# Editing a minibinder against N-acetylmuramic acid 6-phosphate etherase

The target was N-acetylmuramic acid 6-phosphate etherase from Bacillota.

Target sequence: MIKLGKVYGNLMVDLKPTNIKLLDRAVRIVIYATSASEETANKYIKLSGYNPKVAIVMIKTGVSREKAEELLSKGEGFVTKAIKVFEMLKD

Starting binder sequence: PPNDSPAERRARQDQEVLELVDAYSPGDAEISRRARREGLSDGEKEALPDRLFAEFEAGYAAIMAS

All structures and effects on binding described here were computed, not measured.

## Trial 1: V21D and F56W

V21D with F56W was predicted to impair binding severely. In the starting design, V21 on the binder's first helix lay against target I29, K53 and I56, while F56 on the second helix met target I29 and Y32. The variant could not be placed reliably on the target. Burying a charged aspartate among largely nonpolar groups was a plausible cause, although the bulkier tryptophan may have contributed.

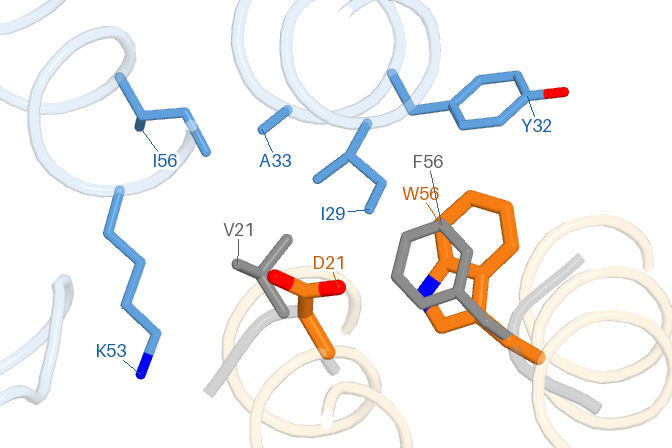
V21D and F56W overlaid on the earlier pose, with old side chains in gray, new ones in orange, and target I29, Y32, A33, K53 and I56 in blue. Throughout, dashed lines are the polar contacts of just the one model drawn; the discussion ignores those that don't recur across predictions.

## Trial 2: L18I and Y24L

With L18I and Y24L, both on the first helix, predicted binding was much weaker than for the starting design. Binder L18 had only grazed the target, whereas isoleucine settled against target V79 and T80. Position 24 made no lasting contact in either form. However, the binder shifted and, despite a new contact from its V17 to target Y32, lost the salt bridge from D22 to target K53 and the packing of F56 against target I29. These losses probably outweighed the gains.

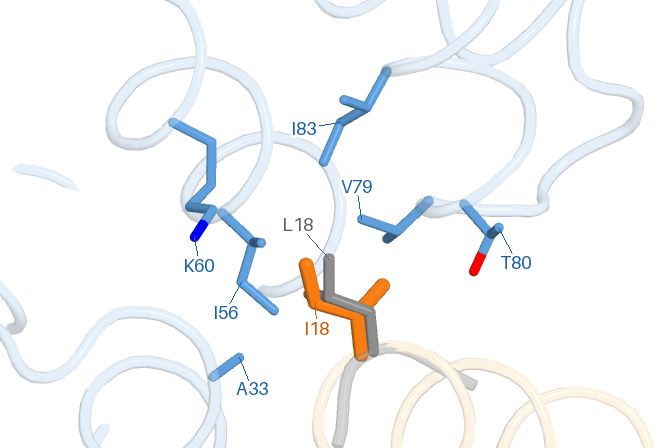
L18I beside target A33, I56, K60, V79, T80 and I83.

## Trial 3: Y24F and F56Y

Y24F and F56Y gave a poorer predicted binder than the starting design. Binder position 24 still had no stable partner. Tyrosine at 56 kept the contacts with target I29 and Y32 and added a hydrogen bond to the I29 backbone, but the pose moved and binder V21 lost its contact with I29. The added polar contact may have come at the expense of nonpolar fit.

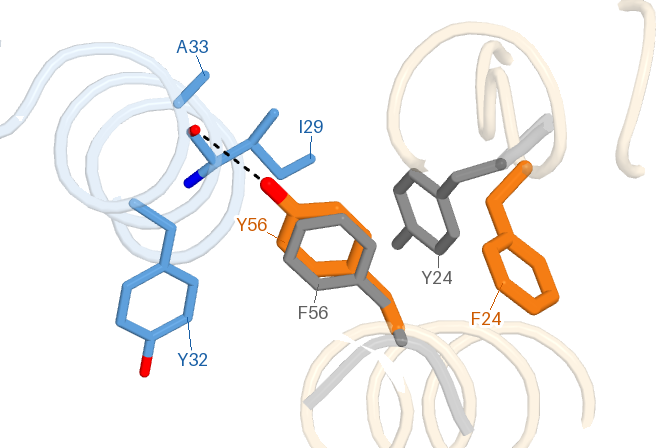
F56Y and Y24F with target I29, Y32 and A33.

## Trial 4: L18F and P49A

The pair L18F and P49A was predicted to be neutral. Phenylalanine at 18 rested against target A33, I56, K60, V79 and I83, which leucine had only brushed. On the second helix, alanine at 49 skimmed target R25 as proline had, and binder E46 gained a salt bridge to target K21. The added contacts did not explain the unchanged outcome, and the starting design was retained.

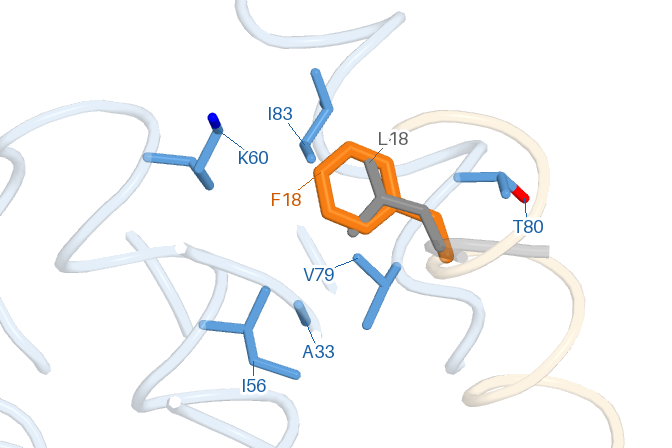
L18F among target A33, I56, K60, V79, T80 and I83.

## Trial 5: V17W and F53Q

The variant carrying V17W and F53Q was predicted to bind far worse. Binder V17 on the first helix had touched target A33, and F53 on the second had lain across target R25, R28 and I29. No dependable pose emerged afterwards. Glutamine may have been a poor substitute for a ring lying against isoleucine and the long arginine side chains, or tryptophan may have been too large beside A33.

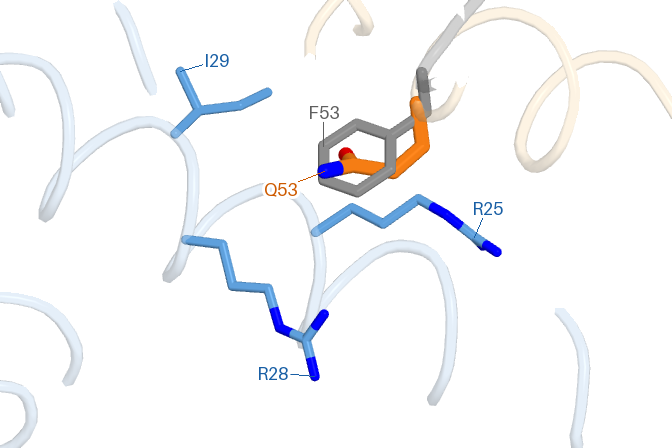
F53Q with target R25, R28 and I29.

## Trial 6: E30Q and P49N

E30Q and P49N left predicted binding essentially unchanged. Position 30 on the first helix had no consistent target contact with either side chain, and asparagine at 49 only grazed target R25. The salt bridge from binder E46 to target K21 appeared again, still without a net benefit. Neither edit was kept.

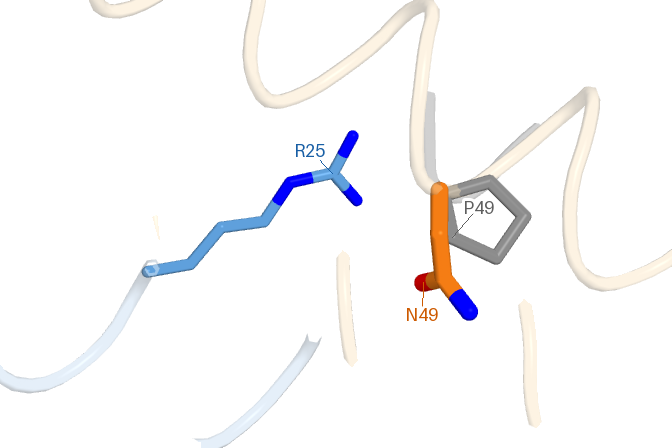
P49N near target R25.

## Trial 7: V17L and V21E

Together, V17L and V21E were predicted to be strongly deleterious. Leucine at 17 preserved the contact with target A33. Glutamate at 21 touched target A33, K53 and I56 but no longer I29, and the shifted binder lost the salt bridge from D22 to target K53. As in trial 1, the result suggested that an acid suited position 21 poorly, even with a target lysine nearby.

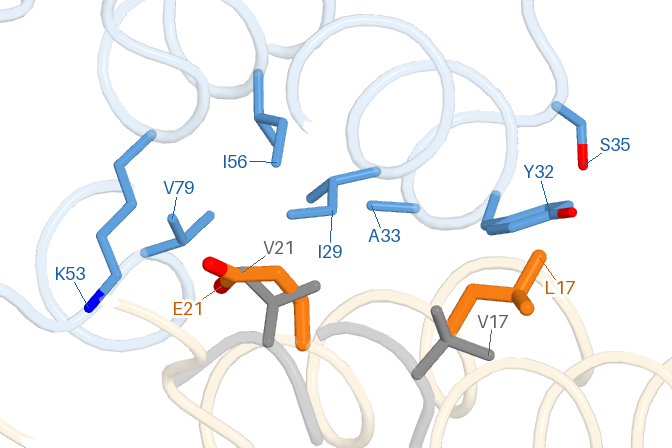
V21E and V17L with target I29, Y32, A33, K53 and I56 among the surrounding residues.

## Trial 8: D22V and Y60M

Predicted binding was far weaker after D22V and Y60M. On the first helix, D22 had formed a salt bridge with target K53, rested against F78 and V79, and hydrogen-bonded to the backbone of V79 and T80 and to the T80 side chain. Binder Y60, on the second helix, had leaned on target Y32. The variant had no reliable pose. Valine's side chain cannot form hydrogen bonds, a likely explanation, though the effect of Y60M was not separated.

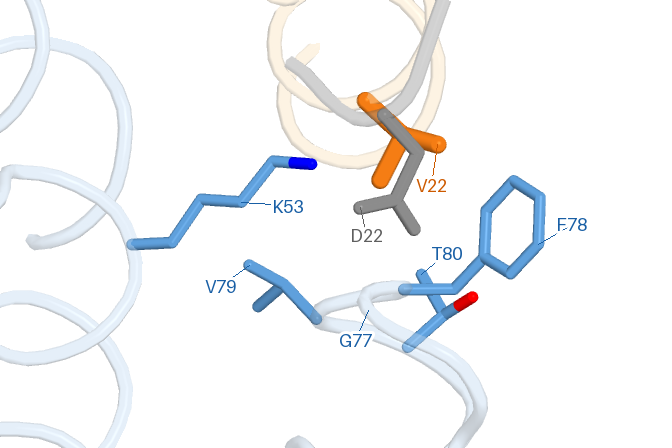
D22V beside target K53, G77, F78, V79 and T80.

## Trial 9: D22Y and E57Y

D22Y combined with E57Y made a much poorer predicted binder. The edits removed the carboxylate at 22 and the second-helix glutamate that had hydrogen-bonded to target Y32, and the binder's placement became uncertain. Tyrosine has a hydroxyl, but its long, neutral side chain probably could not reproduce aspartate's close fit to the backbone of target V79 and T80.

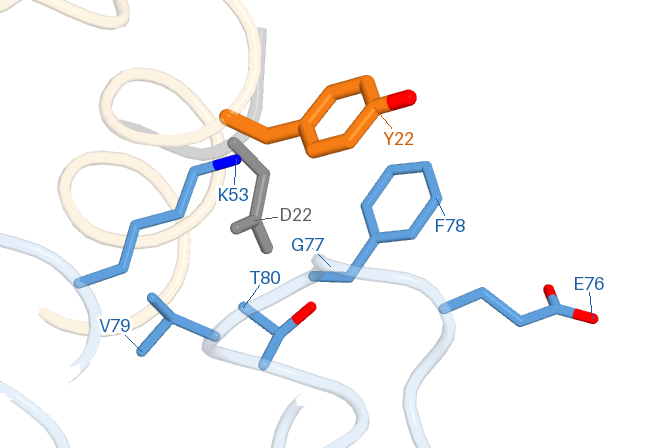
D22Y with target K53 and the stretch from E76 to T80.

## Trial 10: V21D and D50F

V21D and D50F were predicted to impair binding greatly, leaving the starting design as the best design so far. On the second helix, D50 had formed salt bridges with target K21 and R25, which phenylalanine cannot make. Aspartate at 21 again put charge where valine had met target I29 and I56. No trustworthy pose was obtained, and since trial 1 had ended similarly with V21D, the cost of D50F itself remained unclear.

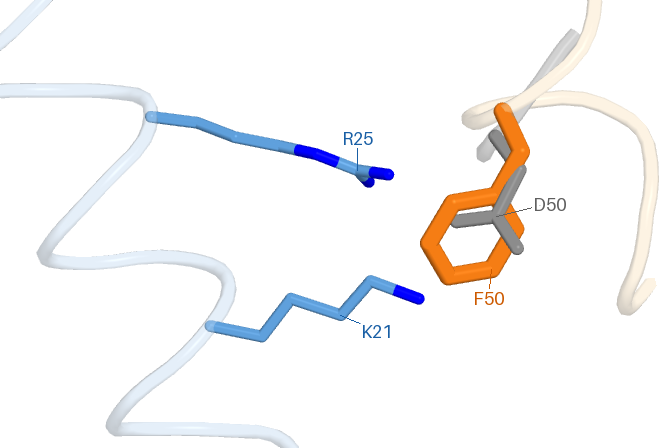
D50F overlaid on the earlier pose, with target K21 and R25.

## Trial 11: V21I and F53W

V21I and F53W were predicted to improve binding. Isoleucine at 21 kept target I29 and I56 as partners and exchanged K53 for A33. Tryptophan at 53 covered target R25, R28 and I29, as phenylalanine had. Binder V17 switched from target A33 to Y32, and binder L18 reached target K60. Both edits enlarged a side chain while preserving its character, which may have filled the interface better, but neither could be credited alone. Both were carried forward.

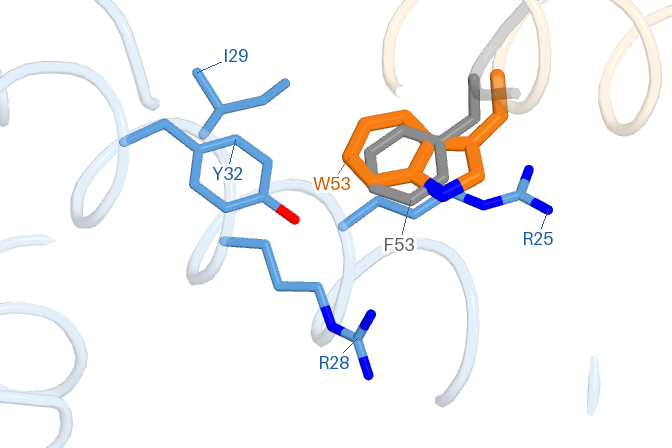
F53W with target R25, R28, I29 and Y32.

## Trial 12: W53Q and Y60K

With W53Q and Y60K, the binder was predicted to bind much worse than the trial 11 design. The edits removed the ring lying on target R25, R28 and I29 and the ring against target Y32, and no convincing pose remained. This echoed trial 5 and was consistent with a need for an aromatic residue at 53, although glutamine was never tried alone.

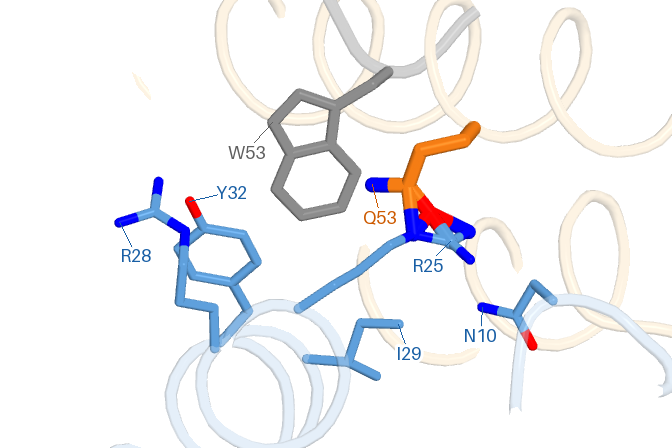
W53Q with target N10, R25, R28, I29 and Y32.

## Trial 13: P1S and P49E

The pair P1S and P49E was predicted to be beneficial. Position 1, in the binder's terminal loop, had no persistent contact before or after, and glutamate at 49 only brushed target L22 and R25. Elsewhere, binder S25 gained a hydrogen bond to target K53, E46 a salt bridge to target K21, and E57 packing against target Y32.

The E46 bridge had also appeared in the neutral trials with P49A and P49N, so it was unlikely to be the whole explanation. Extra negative charge near target K21 and R25 may have helped. Both edits joined the best design so far.

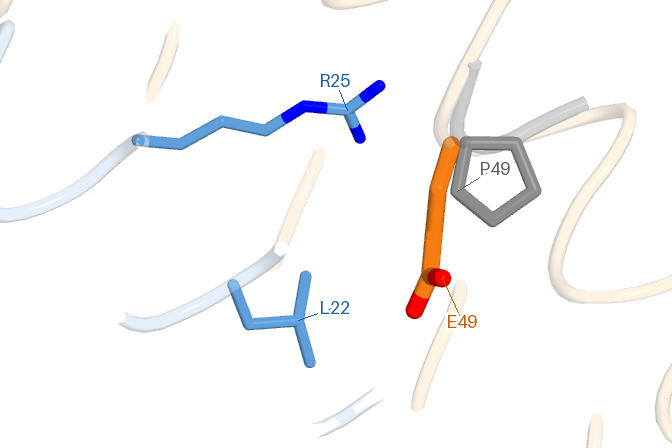
P49E near target L22 and R25.

## Trial 14: S25F and G27R

After S25F and G27R on the first helix, predicted binding was stronger than for the trial 13 design. Position 25 gave up its hydrogen bond to target K53 and instead laid a ring against target I29, P52 and K53. Binder I21 also gained packing against target I56. Arginine at 27, like glycine, found no regular partner. The contacts pointed to nonpolar packing by F25, though the edits were not tested separately. Both were kept.

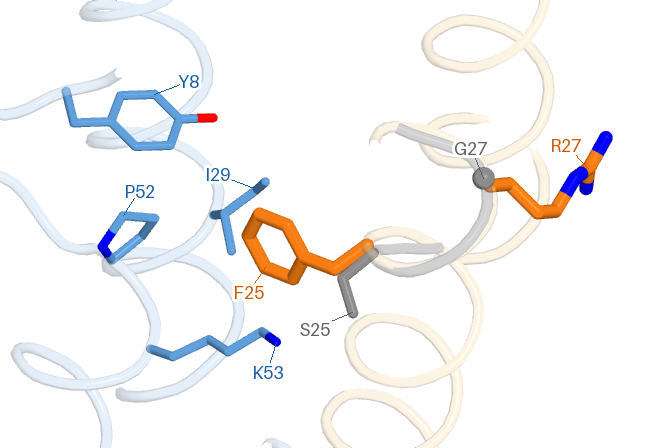
S25F and G27R with target Y8, I29, P52 and K53.

## Trial 15: V17Y and E46Q

V17Y and E46Q were predicted to impair binding relative to the trial 14 design. Valine at 17 had sat against target Y32, which the larger tyrosine hardly touched. Glutamine at 46 lost the salt bridge to target K21, making only glancing contact with it and target T18. Binder L18 also lost target A33. Poorer packing, lost charge or both could have been responsible, and neither edit was kept.

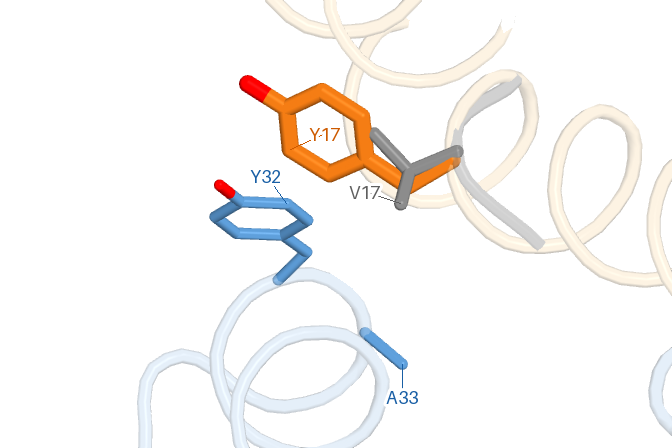
V17Y beside target Y32 and A33.

## Trial 16: D22E and F56R

D22E with F56R yielded a far poorer predicted binder than the best design so far. Binder D22 had by then no salt bridge to target K53, but retained its other contacts. Glutamate kept target F78 and the backbone hydrogen bonds, yet lost the packing against V79 and the bond to the T80 side chain. Arginine at 56 held target Y32 but lost I29.

Binder L18 moved from target A33 and K60 to T80, and I21 lost target I56. The longer acid may have displaced the first helix, while arginine probably suited the nonpolar I29 poorly. Both edits were discarded.

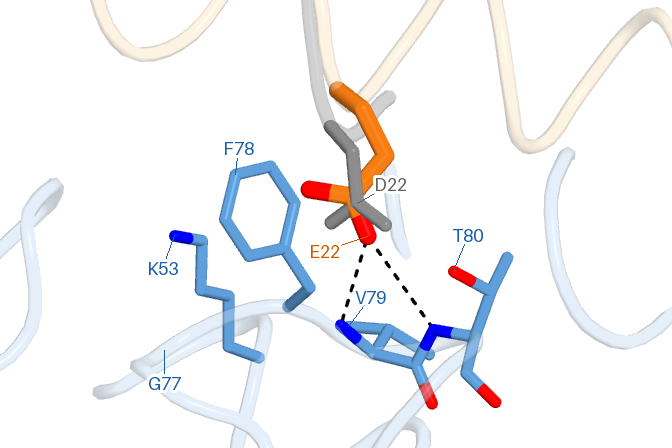
D22E beside target K53, G77, F78, V79 and T80.

## Final design

The best design overall came from trial 14 and carried P1S, V21I, S25F, G27R, P49E and F53W. It was predicted to bind far better than the starting design, with a confidently modelled interface.

Final binder sequence: SPNDSPAERRARQDQEVLELIDAYFPRDAEISRRARREGLSDGEKEALEDRLWAEFEAGYAAIMAS

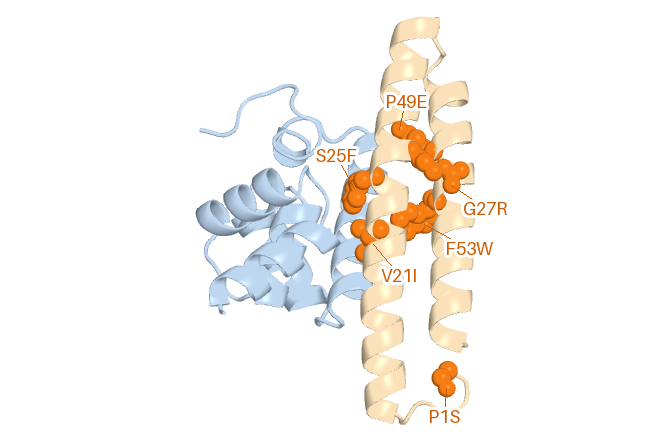
The final complex, with the target in pale blue, the binder in pale orange and side chains changed from the start as orange spheres.

## What the predictions favored

The predictions favored a nonpolar core around target I29, which binder I21, Y24, F25, W53 and F56 all touched in the final design. The preferred combination had a branched aliphatic residue at 21 and aromatic rings at 25, 53 and 56. Binder V17 and Y60 extended this surface over target Y32, and L18 over target A33 and K60.

Acids were favored around that core. Aspartate at 22 fitted the backbone of target V79 and T80, and binder E46, D50 and E57 formed salt bridges along the target's basic patch of K21, R25 and R28, with E49 nearby.

Because edits came in pairs, the cautions are inferences. The predictions argued against acids at 21, replacing D22, glutamine at 53, larger residues at 17, and tryptophan, tyrosine or arginine at 56. New contacts brought no predicted benefit when the pose shifted and established ones were lost.